User: An arginine flanked by acidic residues sits on a strand of my target, a bacterial MIP18 family-like domain-containing protein. How does my minibinder meet it?

Target: MSDNTNPLPQDDPGDLEAAVIDVLRSCYDPEIPVNIYDLGLIYEVRIDAGDQAYIRMTLTSPMCPVAESLPVEIETKIRDIAGISDVTVEVVWDPPWTPEMMSEDARLELNMF

Starting binder: SELSIIMPMPGGNYITIRMREKEKDGKVTYEVLEAEYYDGNGKLLAYVKATATPIPDPKHPDKPDFLFEMELLPLQ

Backbone model:
Amino acid sequence: MSDNTNPLPQDDPGDLEAAVIDVLRSCYDPEIPVNIYDLGLIYEVRIDAGDQAYIRMTLTSPMCPVAESLPVEIETKIRDIAGISDVTVEVVWDPPWTPEMMSEDARLELNMF
Amino acid sequence: SELSIIMPMPGGNYITIRMREKEKDGKVTYEVLEAEYYDGNGKLLAYVKATATPIPDPKHPDKPDFLFEMELLPLQ
């Protein structure tokens, strides 16, 4: 009984995954005042071998003013997560982002200035 | 070794999938250890029954992409 409910303290995948999501929610697109996770800019997150993070993401347009700085901000913040030894952030343009990728809460916020 | 994938879903929700890489007869396969569906605030909404089929990724030939077959299972 207790072995099935006993959490694994040293490699708790929920803690790393939650920490990565928290970082992504701390980063914002300057054109749309919504964090990049709720905007739907994050296409995939991987944690390989328990400590190597890979982020595949896009931007709201190729002309986004933070196209150069936002991936660096994300990389720096994720590298600071305890248990992460390496981070790669890849920006892709396929599929292109659309407003339909936003969460429902994000769409409501944009309509309620 | 283990591989964790977070798949963002519409509405700010996400699926987490933990897998173990296995090698048998020179073939690499992946076993899903745990798959869960969360709301955007981290609340567990469902367990997920998932299988993962590695597929070639031409952009990253040193690591596969995956085709997931998934079924949401109601809590309890």

Expert: That arginine, target R46, touches binder L3, P64, D65 and F66. The binder's first strand runs alongside, forming backbone hydrogen bonds with target V45, I47 and A49. Every structure and outcome here is computed, and none is confirmed by experiment.

User: What does E to K at position 2 of the binder do?

Expert: Binder E2 pairs with target A49, backbone to backbone. The candidate ranks about the same, so the start remains the running best. K2 keeps that bond, which probably depends little on side-chain charge.

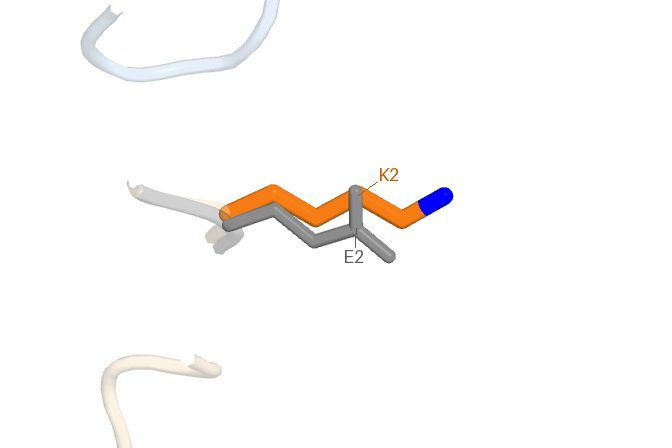
E to K at position 2, with the old side chain gray and the new one orange; target residues, where drawn, are blue. Only one of the repeated predictions is pictured each time, with dashes for its possible hydrogen bonds; the text follows the consensus of the predictions, so the two can differ.

User: And G to K at position 40?

Expert: Binder G40, in a loop, bonds through its backbone to target R25. Predicted affinity is essentially unchanged, and G40 stays. Lysine keeps the bond and adds a salt bridge to target D105, perhaps too exposed to water to matter.

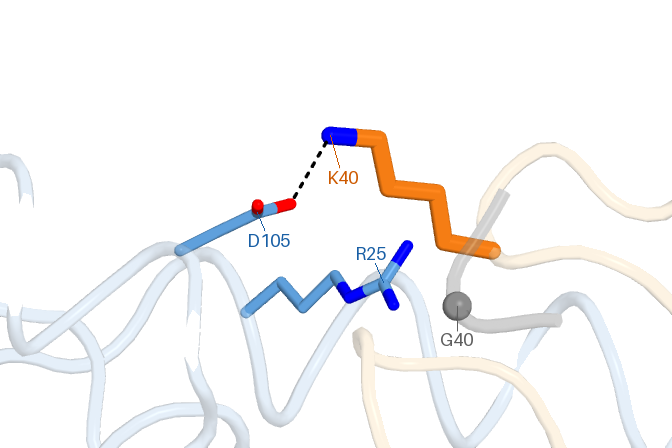
G to K at position 40, with target R25 and D105.

User: What about G to S at position 12?

Expert: The backbone of binder G12, on the second strand, bonds to target Y37. The predicted effect is neutral, so glycine stays. Serine keeps that bond, leans against Y37 and hydrogen-bonds to target D38, without evident benefit.

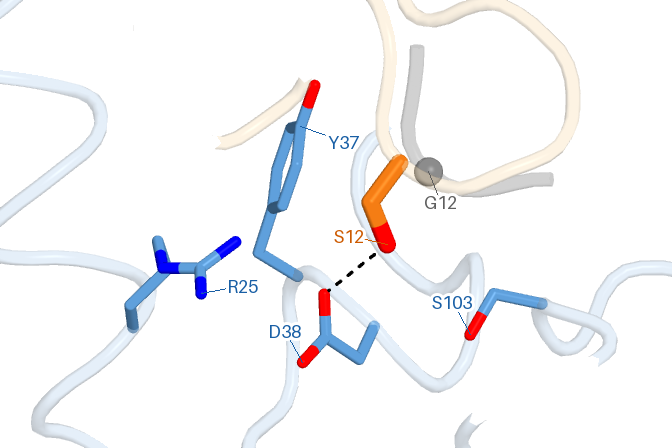
G to S at position 12, with target Y37 and D38.

User: And G to Y at position 12?

Expert: Starting from the same bond to target Y37, this candidate ranks worse and is dropped. No reliable binding arrangement emerges. Since serine is tolerated, the position may have room only for small side chains.

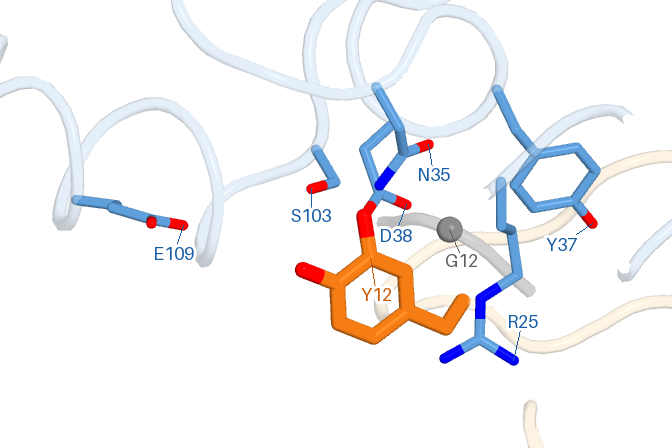
G to Y at position 12, with target R25, Y37 and D38.

User: How about E to R at position 36 with K to R at position 63?

Expert: Binder E36, on the third strand, has no lasting target contact, while loop residue K63 grazes target R46 and Y54. The pair outperforms in silico and becomes the running best. Binder R36 just reaches target D11, and R63 rests on target Y54 despite the nearby positive R46. Arginine may suit both the acidic loop and the aromatic ring, but neither replacement can be credited alone.

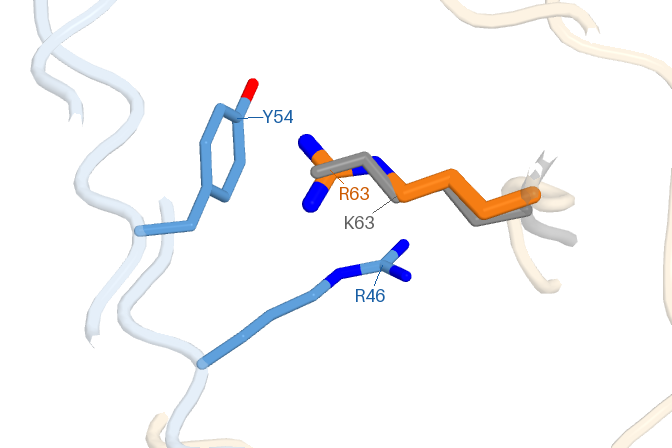
K to R at position 63, with target R46 and Y54.

User: What follows from I to N at position 5?

Expert: Binder I5, on the first strand, lies against target E44 and R46. Predicted affinity decreases sharply, so I5 stays. The candidate cannot be placed with confidence. Asparagine probably covers those long side chains poorly, and it is less suited to strands.

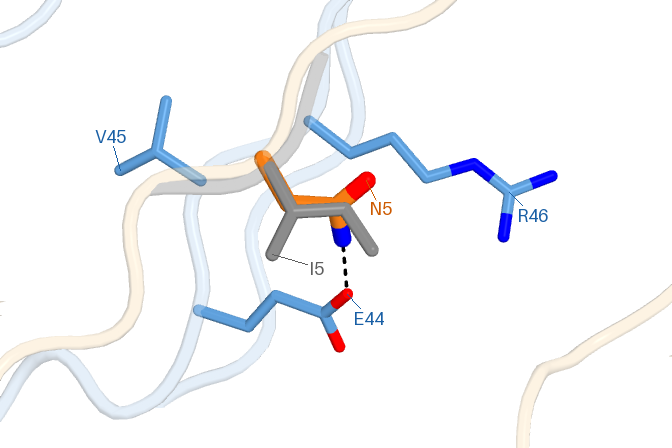
I to N at position 5, with target E44, V45 and R46.

User: And R to E at position 36 with G to K at position 40?

Expert: Binder R36 brushes target D11, and G40 bonds to target R25. The combination is predicted to destabilize the complex and is set aside. E36 loses its hold on the target, while K40 keeps the backbone bond. Since K40 alone is neutral in the starting design, the likelier cause is a negative charge returning near target D11.

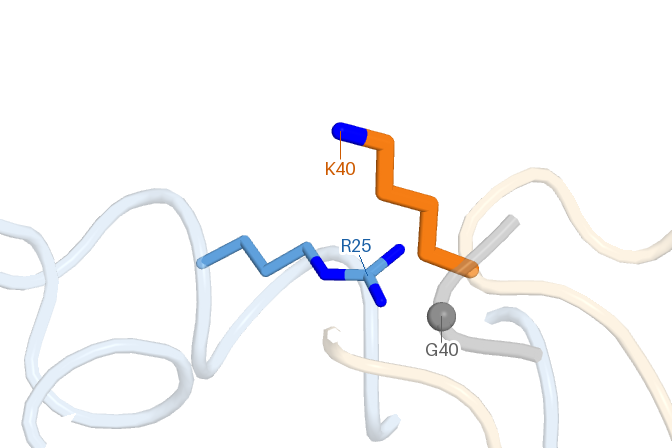
G to K at position 40, with target R25.

User: What about S to W at position 1?

Expert: Binder S1 makes faint contact with target A49. The predicted effect is negative, and serine remains. Tryptophan sits more fully against A49, so the contacts do not explain the loss.

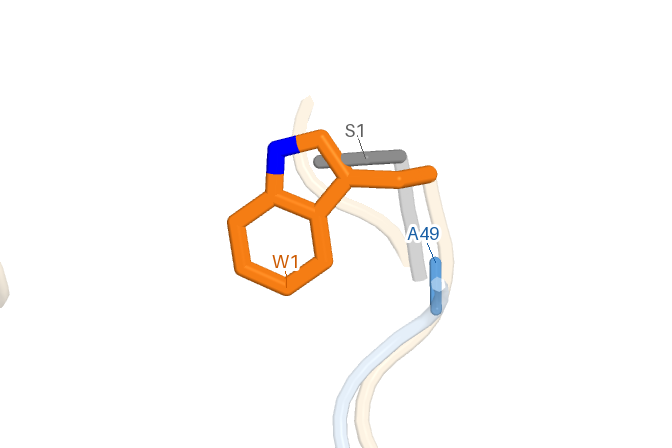
S to W at position 1, with target A49.

User: And I to W at position 5?

Expert: Binder I5 again starts against target E44 and R46. Predicted affinity increases greatly, making this the running best. W5 keeps both contacts and hydrogen-bonds to E44. Elsewhere, binder I6 reaches target V20 and binder Y38 bonds to target D11, though binder D65 loses its salt bridge to R46. The indole plausibly offers both a broad surface, which asparagine lacks, and a hydrogen-bond donor, which isoleucine's side chain lacks.

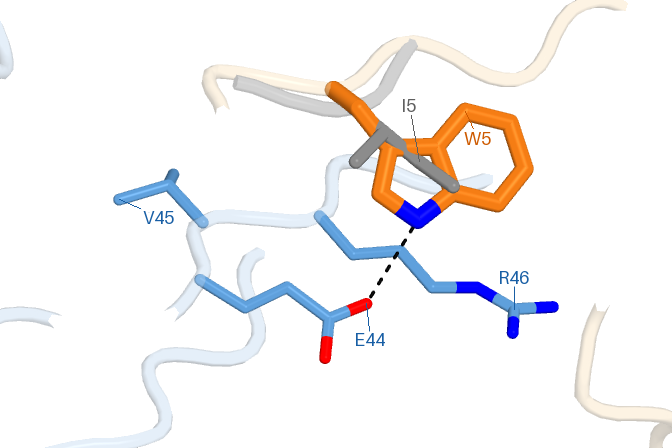
I to W at position 5, with target E44, V45 and R46.

User: How do L to Q at position 44 and F to I at position 66 fare?

Expert: Binder L44, in a loop, rests against target D11, and F66, on the fifth strand, skims target R46. The candidate ranks far worse and is discarded. With no dependable placement, the cause is uncertain, though losing hydrophobic bulk could disturb either the interface or the binder's own fold.

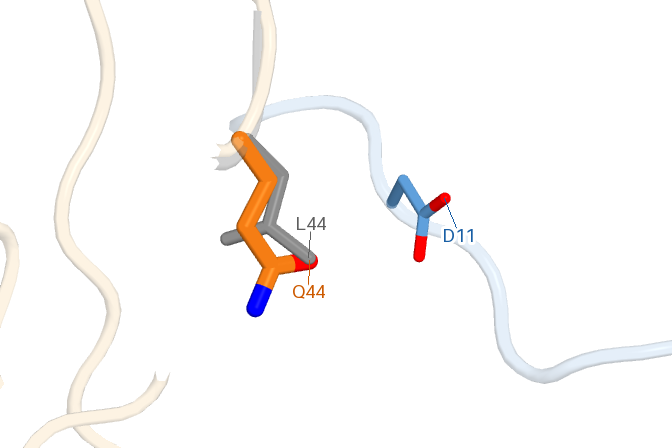
L to Q at position 44, overlaid on the earlier design's pose, with target D11.

User: What does Y to N at position 38 do?

Expert: Binder Y38, on the third strand, bonds to the backbone of target D11 and D12 and lies against D12 and P13. The replacement is predicted to destabilize the complex severely, so tyrosine stays. N38 makes no persistent contact, and binder L44 loses target D11. Asparagine is probably too short to hold this target loop.

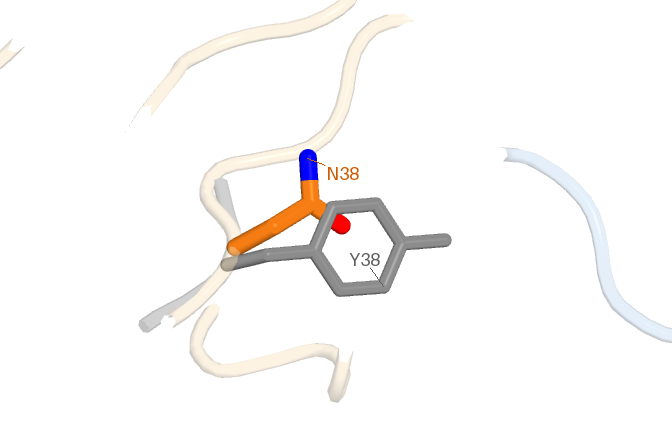
Y to N at position 38, with the old binder overlaid on the new pose.

User: And L to Y at position 3 with R to D at position 36?

Expert: Binder L3 touches target D48, and R36 now bonds to the backbone of target Q10. This pair underperforms in silico and is not kept. Y3 still touches D48, but D36 has no steady partner. The binder shifts, losing hydrophobic contacts with target V20, I21 and V45. An acid at position 36 again looks unsuitable, although Y3 may share the blame.

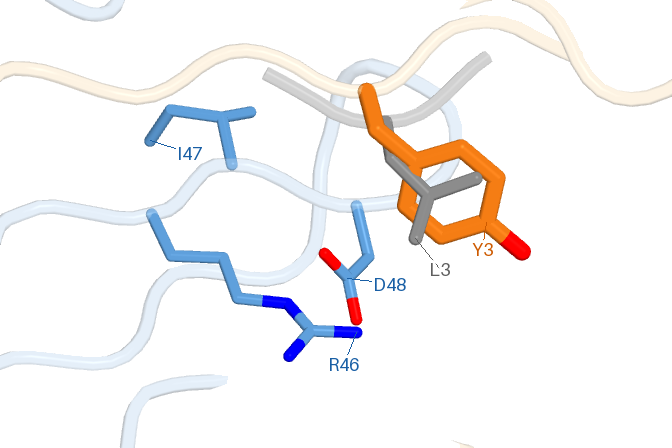
L to Y at position 3, with target R46, I47 and D48.

User: What about G to N at position 11 with P to W at position 64?

Expert: Both sit in binder loops, where G11 lightly contacts target M101 through E104 and P64 bonds through its backbone to target R46. The predicted effect is strongly negative, and neither is retained. N11 grazes target E104 and D105, and W64 keeps its bond, but binder W5 loses its hydrogen bond to target E44. Giving up glycine's flexibility or proline's rigidity may reshape a loop.

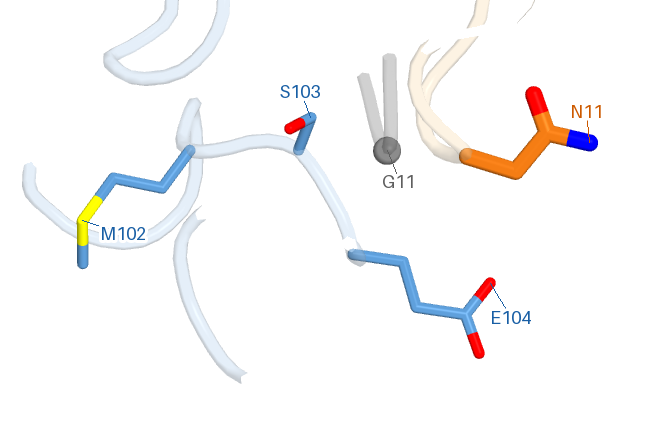
G to N at position 11, with target M102, S103 and E104.

User: And G to Y at position 11?

Expert: Binder G11 starts beside that same target loop. Predicted affinity decreases, so glycine stays. Y11 settles against target E104 alone. Both candidates altered here fit the idea that this turn prefers backbone angles that come easily to glycine.

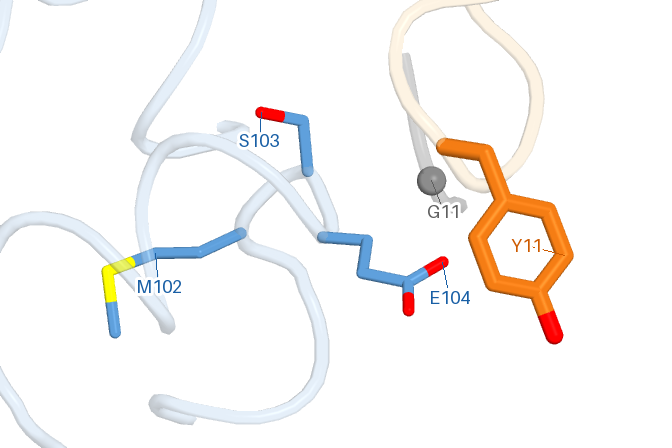
G to Y at position 11, with target M102, S103 and E104.

User: What happens with P to F at position 8?

Expert: Binder P8, on the first strand, touches target Y37 and I42. The replacement is predicted to stabilize the complex and joins the running best. F8 keeps those contacts, adds target I21, L24, Y43 and V45, and pairs with the backbone of Y43. Binder P10 and G11 also engage target M101. The ring probably fills a hydrophobic pocket, while the backbone NH that proline lacks may extend the strand pairing.

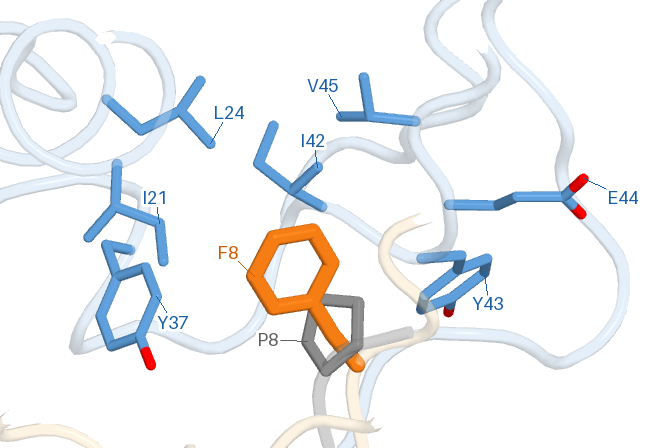
P to F at position 8, with target I21, L24, Y37, I42, Y43 and V45.

User: And R to Y at position 63 with D to W at position 65?

Expert: Binder R63 lies against target R46 and Y54 and forms a salt bridge with target D48. Binder D65, on the fifth strand, sits near the similarly charged target E44. The candidate underperforms heavily in silico and is dropped. Y63 still touches R46 and Y54 but forfeits the salt bridge, while W65 meets target Y54 and R56. The lost charge pairing may matter, but the two effects cannot be separated.

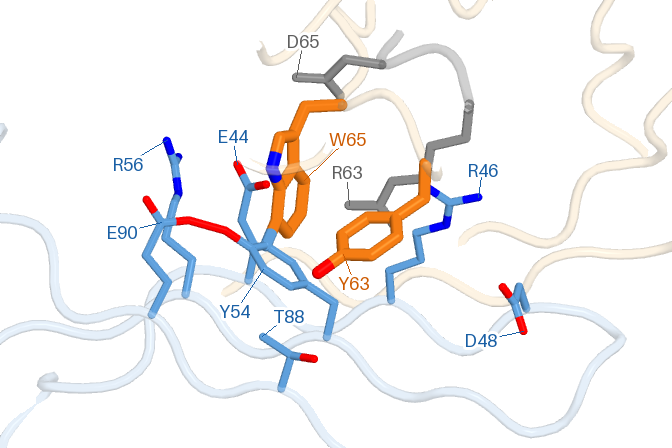
R to Y at position 63 and D to W at position 65, with target E44, R46, D48, Y54 and R56.

User: Which design is best overall?

Expert: The one carrying W5, F8, R36 and R63 ranks far better than the start, and its interface is predicted with confidence.

Its sequence: SELSWIMFMPGGNYITIRMREKEKDGKVTYEVLEARYYDGNGKLLAYVKATATPIPDPKHPDRPDFLFEMELLPLQ

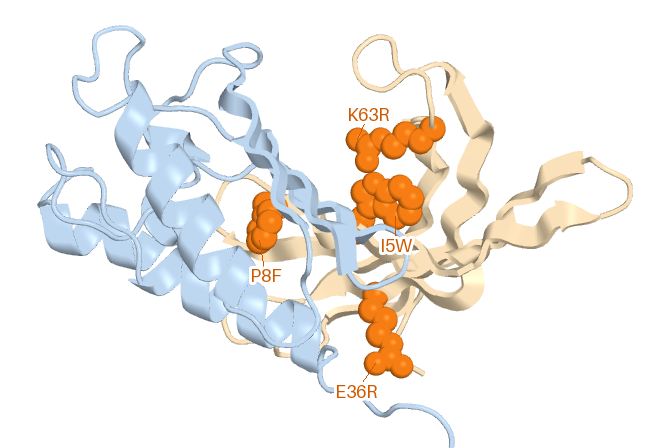
The whole final complex, with the target pale blue, the binder pale orange and side chains that differ from the start as orange spheres.

User: What does this target want from a binder?

Expert: The predictions favor a binder strand paired with the target's backbone from Y43 to A49. On that strand, they favor tryptophan at position 5 across target E44 and R46, and phenylalanine at position 8 in the hydrophobic pocket, with binder I6 covering target V20 and V45.

Around this core, they favor tyrosine at binder position 38 against the target loop from Q10 to P13. Arginines at positions 36 and 63, supported as a pair, reach that loop and target D48 and Y54, respectively. Binder position 11 does best as glycine, and position 12 as something small.

In the binder, the predictions argue against asparagine at 5 or 38, bulky rings at 1, 11 or 12, and probably acids at 36. Keeping binder L3, L44, P64, D65 and F66 is prudent, though that evidence comes only from paired replacements. An added contact at the rim does not by itself raise predicted affinity.